# Shaping a nanobody to a Crossiella DUF3558 protein

A phenylalanine, its ring exposed on a beta strand, marked this site on the DUF3558 domain-containing protein from Crossiella. The binder was a 118-residue nanobody, numbered sequentially here rather than by an antibody scheme.

Target sequence: MPDRRLLATALVLAFGLAGCGGGNAAPTTVATATSQATTSAAATKPARPRSLDLTSVVACELLSEQQRSALGVDQPPKPGHSTTFDADDCFFLNRAENTNFFLVPISKQGIERFAPGRVNGEVRQVSVSGYPGYEVWTEVAPGSQFCTVQVDVADGQVLRAHYAEGGRKQPLGREELCKRASRVAEAALVTLSRK

Starting nanobody: QVQLVESGGGLVQAGGSLRLSCAASGSTLGNYSVGWYRQAPGKERELVAAIYVVYGSTYYADSVKGRFTISRDNAKNTVYLQMNSLKPEDTAVYYCAAWSIDLGVAYWGQGTQVTVSS

Predicted structure:
């Protein structure tokens, strides 16, 4: 399971072309190599506005009642546990619309766990309230489509939002489910930022 | 890992009933959404009914609505499909599948044949 520390050593002593070997198309990037900012491959750090600590978070408290109402939640939140991530989580249901989501404050695994090639689904890099993250679109069987957003809140910690629909006659589709996953994560980040 | 075993298929006359069972081992189904799918010869596998995690919301394909009922018994770690008023076009291999909210994978049973004679 690979990925992702940007290893691209910027050993610019020699006039080496940027990046990890010039194999990268000079990316429009810029910078990578440059600035220099070269660090060891093991030390590439994502840019966060600041670190948010999940180790004592109660998952069902990540959304206030007002936030839940704004997100369409019309049933009581239900606490649970993810054995995959060894994290307590919370389930939120919009019964009227037949949609649902989970919030999973993962304090035992970092964002690298969700990089391309390490998860089942199509991965895109995203930004949520200024935090880097991964959006993952997954369909495991007909009628089982969902989108998750994993937010890089601290080293070794991830805020995960899982958004799905439950058998709607007119599916919402990838774009809408993923947009909603990001909105859920944004709301939880507001709560976490107040701590 | 979840292992799923379907049972309850068989031959039945049109208008009859069958109850399919999907029994799970290796993990509890209460944390999974579960769907019944069917595949007739020469056709694609289609979702027939589903019961989703928490609060038990359900889905039924239009072709079975009102005739089929999906239910979950967490104490027995089993999901059922009650099939009433069966028609010859319900003839298919029926599969149950469970999918994890965390892993992005589905686990499938091996299927049970339902044959509805005229």
């Amino acid at each position: 399971m690979p990925d992702r520390r940007l290893l691209a050593t910027a050993l610019v002593l020699a006039f080496g072309l940027a990046g990890c070997g010039g194999g990268n198309a000079a990316p429009t990037t810029v910078a990578t190599a440059t600035s220099q900012a070269t660090t060891s491959a093991a030390a590439t750090k994502p840019a966060r506005p600041r670190s948010l600590d999940l180790t004592s978070v109660v998952a069902c408290e990540l959304l206030s009642e007002q936030q839940r109402s704004a997100l369409g939640v019309d049933q009581p939140p239900k606490p649970g546990h993810s054995t995959t991530f060894d994290a307590d989580d919370c389930f939120f249901l919009n019964r009227a619309e037949n949609t649902n989501f989970f919030l999973v404050p993962i304090s035992k695994q970092g964002i690298e766990r969700f990089a391309p090639g390490r998860v089942n689904g199509e991965v895109r890099q995203v930004s949520v309230s200024g935090y880097p993250g991964y959006e993952v679109w997954t369909e495991v069987a007909p009628g089982s489509q969902f989108c998750t957003v994993q937010v890089d809140v601290a080293d070794g910690q991830v805020l995960r939002a899982h958004y799905a629909e439950g058998g709607r006659k007119q599916p919402l589709g990838r774009e809408e489910l993923c947009k909603r996953a990001s909105r859920v994560a944004e709301a939880a980040l507001v709560t976490l930022s107040r701590k | 890992q979840v292992q799923l075993v379907e049972s309850g298929g068989g031959l039945v006359q049109a208008g009859g009933s069958l109850r399919l069972s999907c029994a799970a081992s290796g993990s509890t189904l209460g944390n999974y959404s579960v769907g019944w799918y069917r595949q007739a010869p020469g056709k694609e596998r289609e979702l027939v009914a589903a019961i989703y995690v928490v609060y038990g919301s359900t889905y039924y394909a239009d072709s079975v609505k009102g005739r089929f009922t999906i239910s979950r018994d967490n104490a027995k770690n089993t999901v059922y499909l009650q099939m009433n008023s069966l028609k010859p076009e319900d003839t298919a291999v029926y599969y149950c599948a469970a999918w994890s909210i965390d892993l992005g994978v589905a686990y499938w049973g091996q299927g049970t044949q339902v044959t509805v004679s005229s």

That ring, the target's Phe91, lay against the binder's CDR2, while CDR3 reached the target's Phe102, Val140 and His162. Each round added mutations to the best design so far and was judged against it. All structures and changes in binding were predicted, not measured.

## Round 1: Positions 31 and 54

With asparagine 31 to aspartate and valine 54 to arginine, predicted affinity improved. In CDR1, previously unengaged position 31 hydrogen-bonded to the target's Thr83 and Thr84. In CDR2, Val54 had rested against the target's Lys78 and Phe91, whereas Arg54 reached the His81 backbone and formed a salt bridge with Asp89. The pose shifted, bringing the binder's Tyr52 onto the target's Phe91 and Asn100. Both mutations were kept, their contributions unresolved.

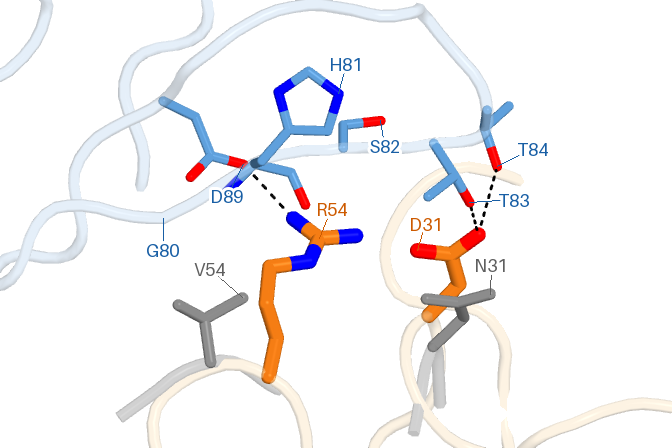
Valine 54 to arginine and asparagine 31 to aspartate near the target's His81, Thr83 and Asp89, with the old binder overlaid on the new pose (old side chains gray, new orange, target blue). Only one of the repeated predictions is pictured each time, with dashes for its possible hydrogen bonds; only those that persist from model to model count as bonds in the text.

## Round 2: Position 99

Introducing tryptophan 99 to valine raised the computed affinity. The CDR3 tryptophan had contacted the target's Val140 and Ser144, and valine retained only Val140. A compact hydrophobic group may have fitted this surface more easily than the bulky indole. Val99 was carried forward.

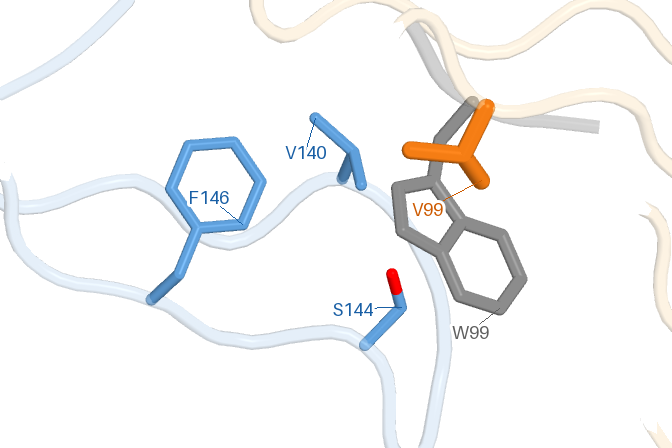
Tryptophan 99 to valine beside the target's Val140, Ser144 and Phe146.

## Round 3: Positions 33 and 100

For serine 33 to asparagine with serine 100 to histidine, the prediction was favorable. Neither residue at CDR1 position 33 held a lasting contact, and CDR3 position 100 merely went from grazing the target's Phe146 to grazing Thr84. The binder's Asp102 gained a hydrogen bond to that threonine, but the mutated residues' own contacts did not explain the improvement. Both were retained.

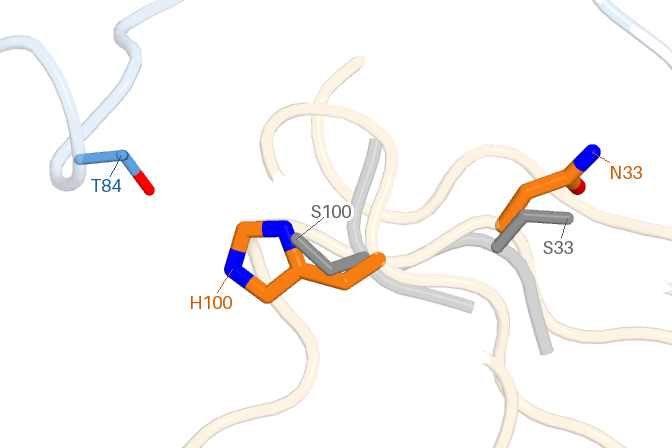
Serine 100 to histidine and serine 33 to asparagine, with the target's Thr84.

## Round 4: Positions 56 and 101

Changing glycine 56 to tyrosine and isoleucine 101 to threonine hurt predicted binding severely. In CDR3, Ile101 had packed against the target's Phe102 and bonded through its backbone to His162; threonine only leaned on His162. Tyr56, like the glycine, scarcely reached the target's Lys78. The pose moved, and the binder's Tyr52 left Phe91 and Asn100. Lost hydrophobic contact or lost CDR2 flexibility could have been responsible. Neither mutation was kept.

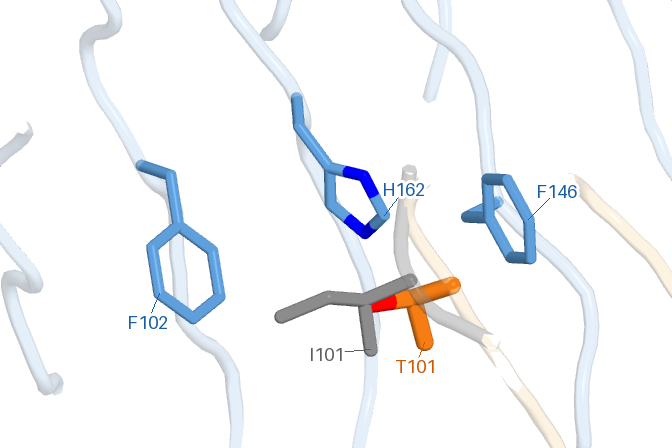
Isoleucine 101 to threonine among the target's Phe102, Phe146 and His162.

## Round 5: Positions 30, 58 and 104

The modeled complex suggested that glycine 30 to leucine, threonine 58 to serine and glycine 104 to glutamine together tightened binding. Leu30 remained unengaged, and position 58 lost a backbone hydrogen bond to the target's Arg95. In CDR3, however, Gln104 occupied space that glycine had only skirted, packing against the target's Val136, Phe146 and Thr148 and hydrogen-bonding to Asn120, Val136 and Thr148. The binder's Arg54 lost its salt bridge. Glutamine seemed the likeliest contributor, though it was not added alone, and all three mutations went forward.

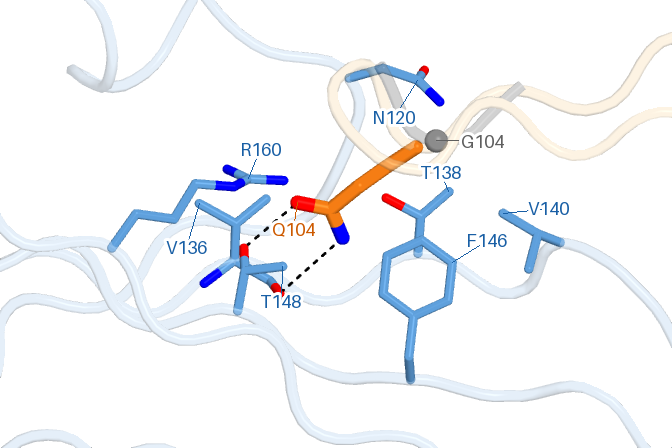
Glycine 104 to glutamine among the target's Asn120, Val136, Phe146 and Thr148.

## Round 6: Positions 55 and 99

The variant carrying tyrosine 55 to serine and valine 99 to isoleucine lost much of its predicted affinity. Tyr55 in CDR2 had covered the target's Gly80, Phe91 and Phe102 and hydrogen-bonded to Lys78, His81 and Asp89. Serine kept only Phe91. Ile99 stayed on the target's Val140 but exchanged Phe146 for Ala141 and Ser144, and the pose shifted. Removing the ring was a plausible cause, although isoleucine may have contributed. Both were discarded.

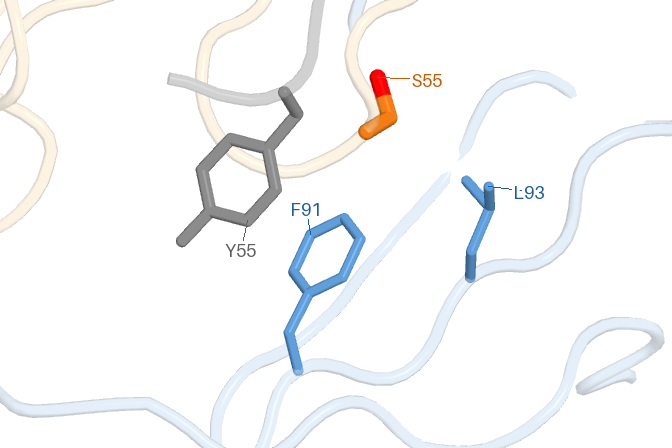
Tyrosine 55 to serine near the target's Phe91 and Leu93, with the old binder overlaid on the new pose.

## Round 7: Positions 50 and 55

With alanine 50 to leucine and tyrosine 55 to asparagine, predicted affinity was compromised. Position 50 in CDR2 stayed at the fringe of the target's Ser144. Asn55 touched the target's Lys78 and Phe91 but reproduced none of tyrosine's hydrogen bonds, probably because a short amide could not span the same surface. The pair was set aside.

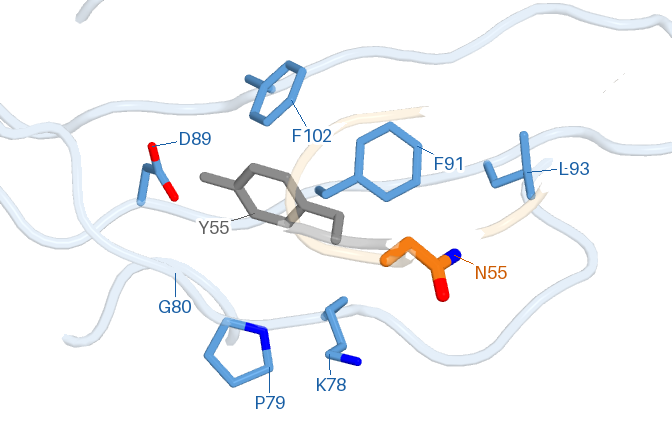
Tyrosine 55 to asparagine near the target's Lys78, Asp89, Phe91 and Phe102.

## Round 8: Position 31

Introducing aspartate 31 to asparagine left computed affinity about the same. The amide preserved the hydrogen bond to the target's Thr83, so negative charge appeared unnecessary. This reversal also hinted that Arg54 had mattered more in round 1, although the surrounding binder had since changed. Asp31 stayed.

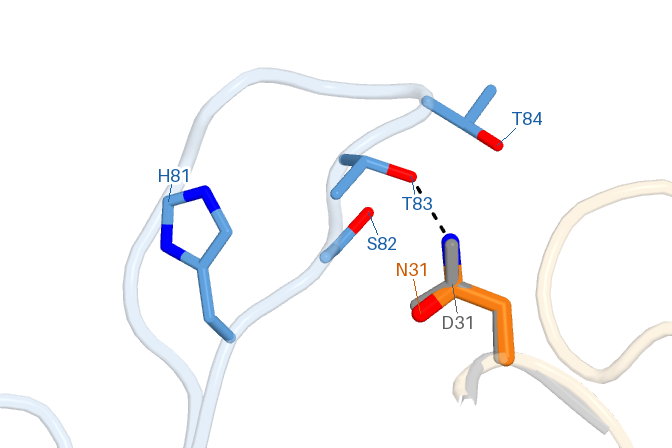
Aspartate 31 to asparagine beside the target's Thr83 and Thr84.

## Round 9: Position 104

For glutamine 104 to glutamate, the prediction was unfavorable. Glutamate touched the target's Asn120 and Thr138, but the hydrogen bonds and the packing against Val136, Phe146 and Thr148 disappeared. Despite its similar shape, a charged carboxylate cannot donate a hydrogen bond to a backbone carbonyl and is costly to bury, which probably explained the loss. Gln104 was retained.

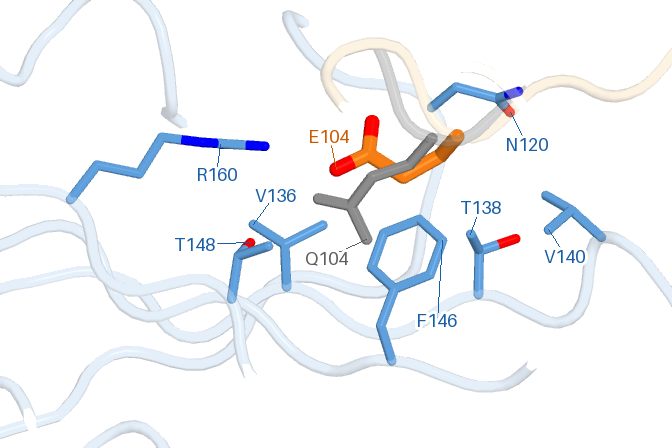
Glutamine 104 to glutamate near the target's Asn120, Val136, Thr138 and Thr148.

## Round 10: Positions 54, 102 and 104

Combining arginine 54 to valine, aspartate 102 to glutamate and glutamine 104 to glycine greatly hurt modeled binding. Val54 traded the target's Gly80 and His81 for Phe91, and Gly104 gave up glutamine's contacts. In CDR3, Glu102 still bonded to the target's Ser82 but lost Thr84 and brought its charge near Asp89, where repulsion was likely. The pose shifted, and no single mutation could be blamed. None was kept.

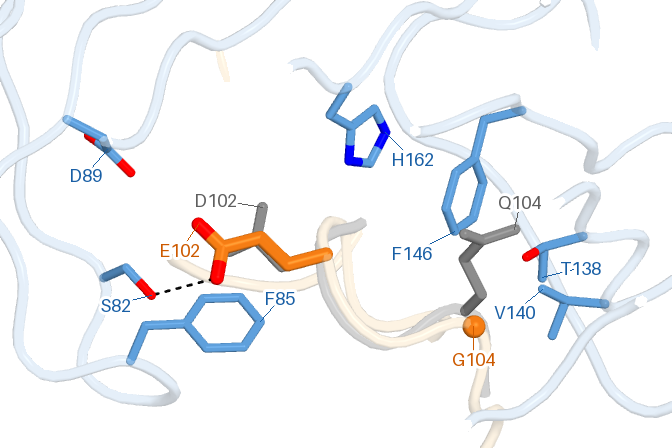
Aspartate 102 to glutamate and glutamine 104 to glycine near the target's Ser82, Asp89 and Phe146, with the old binder overlaid on the new pose.

## Round 11: Positions 54 and 55

The model suggested that arginine 54 to threonine with tyrosine 55 to lysine loosened binding sharply. Thr54 lay against the target's Lys78 and Phe91 instead of bonding to the His81 backbone. Lys55 lost tyrosine's packing and hydrogen bonds and only brushed Lys78, a like-charged neighbor. CDR2 apparently lacked both reach and an aromatic face at these positions, and the pair was dropped.

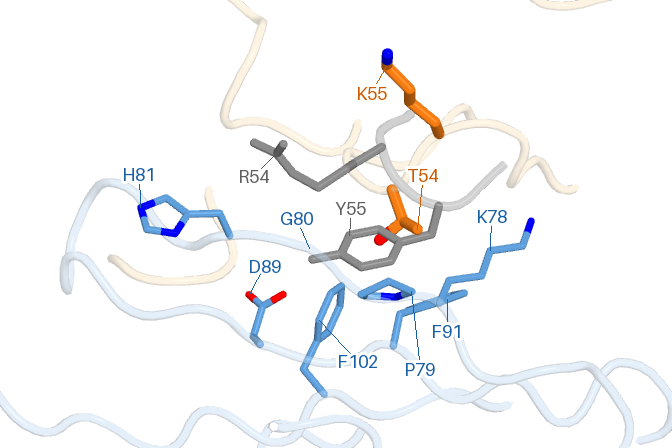
Tyrosine 55 to lysine and arginine 54 to threonine near the target's Lys78, His81 and Phe91.

## Round 12: Positions 54, 100 and 104

The variant with arginine 54 to valine, histidine 100 to asparagine and glutamine 104 to glycine lost a great deal of predicted affinity. Val54 moved from the target's His81 to Lys78, Phe91 and Phe102, Asn100 remained peripheral, and Gly104 again vacated glutamine's place. The pose shifted. Since Asp102 was untouched, the two reversions shared with round 10 looked like the common cause. All three mutations were discarded.

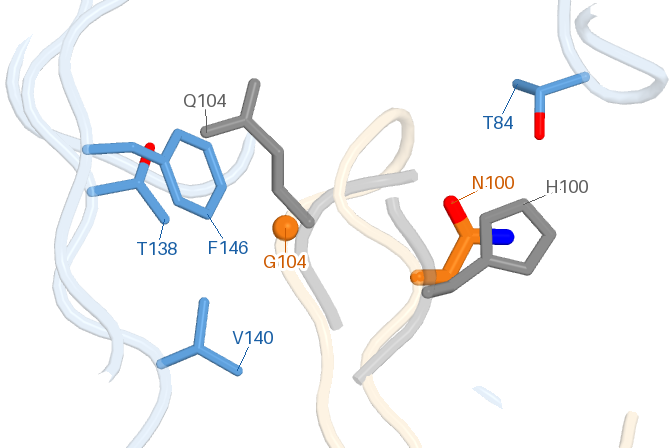
Glutamine 104 to glycine and histidine 100 to asparagine near the target's Thr84, Val140 and Phe146, with the old binder overlaid on the new pose.

## Round 13: Positions 31, 59 and 99

With aspartate 31 to serine, tyrosine 59 to methionine and valine 99 to alanine, computed affinity declined. Ser31 still bonded to the target's Thr83. Met59 in CDR2 lost tyrosine's hydrogen bond to the target's Ser144 and its close fit against Gly166, while Ala99 kept Val140 but no longer reached Phe146. Either loss could have mattered, and the best design so far stood.

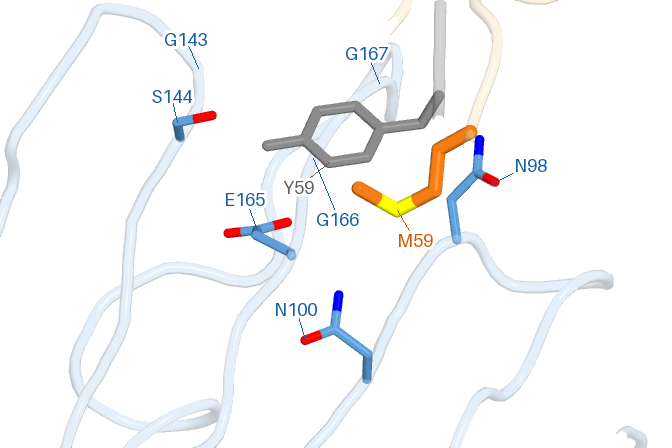
Tyrosine 59 to methionine near the target's Asn98, Asn100, Ser144 and Gly166.

## Round 14: Position 31

Introducing aspartate 31 to glutamate kept predicted affinity essentially level. The longer side chain still hydrogen-bonded to the target's Thr83, suggesting some tolerance of length at this position. Asp31 remained.

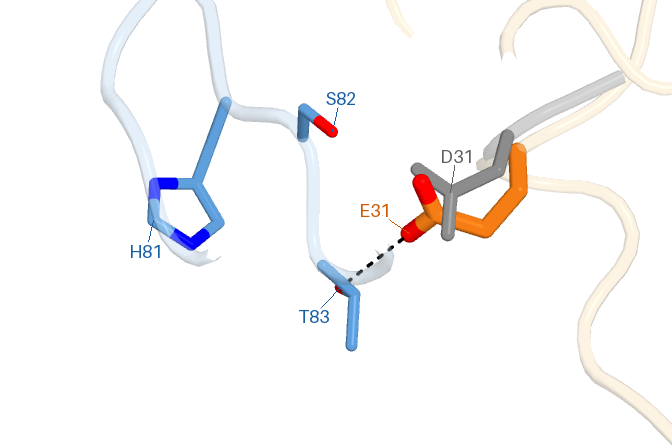
Aspartate 31 to glutamate beside the target's His81, Ser82 and Thr83.

## Round 15: Position 31

For aspartate 31 to arginine, the computed verdict was unfavorable. Arg31 abandoned the target's Thr83 for the His81 backbone, Ser82 and a salt bridge with Asp89. Meanwhile, the binder's Arg54 lost its own bond to His81. The arginines seemingly competed for one patch, so the new salt bridge brought no net benefit. The mutation was not kept.

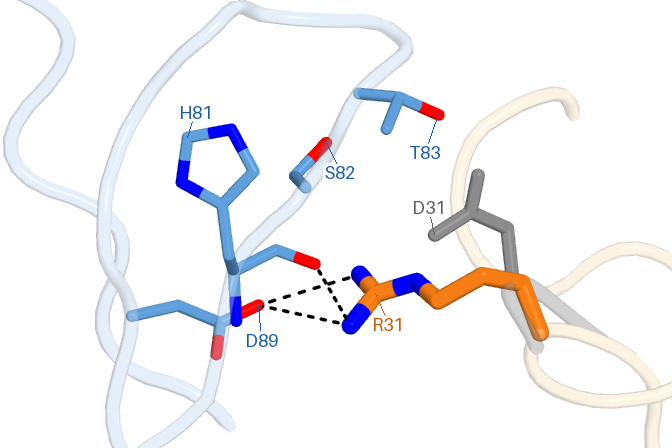
Aspartate 31 to arginine near the target's His81, Ser82, Thr83 and Asp89.

## What the predictions favored

The best design overall emerged from round 5, with a confidently modeled interface and far better predicted binding than the starting nanobody. It carried Leu30, Asp31, Asn33, Arg54, Ser58, Val99, His100 and Gln104.

Final nanobody: QVQLVESGGGLVQAGGSLRLSCAASGSTLLDYNVGWYRQAPGKERELVAAIYVRYGSSYYADSVKGRFTISRDNAKNTVYLQMNSLKPEDTAVYYCAAVHIDLQVAYWGQGTQVTVSS

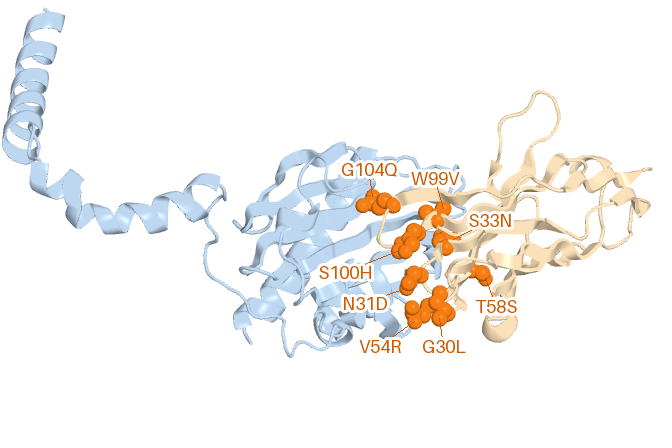
The whole final complex, with the target pale blue, the binder pale orange and side chains differing from the start as orange spheres.

In CDR2, the predictions favored aromatic rings at positions 52 and 55 over the target's Phe91 and Phe102, arginine at 54 reaching the His81 backbone, and tyrosine at 59 bonding to Ser144. In CDR3, they favored compact hydrophobic Val99 against the target's Val140, Ile101 against Phe102, short Asp102 beside Ser82 and Thr84, and neutral Gln104 bridging Val136 and Thr148. Position 31 accepted aspartate, asparagine or glutamate facing the target's Thr83.

Single mutations argued against tryptophan at binder position 99, glutamate at 104 and arginine at 31. Combined mutations suggested, less certainly, avoiding short side chains at 54, loss of the ring at 55 or 59, threonine at 101, glutamate at 102 and glycine at 104.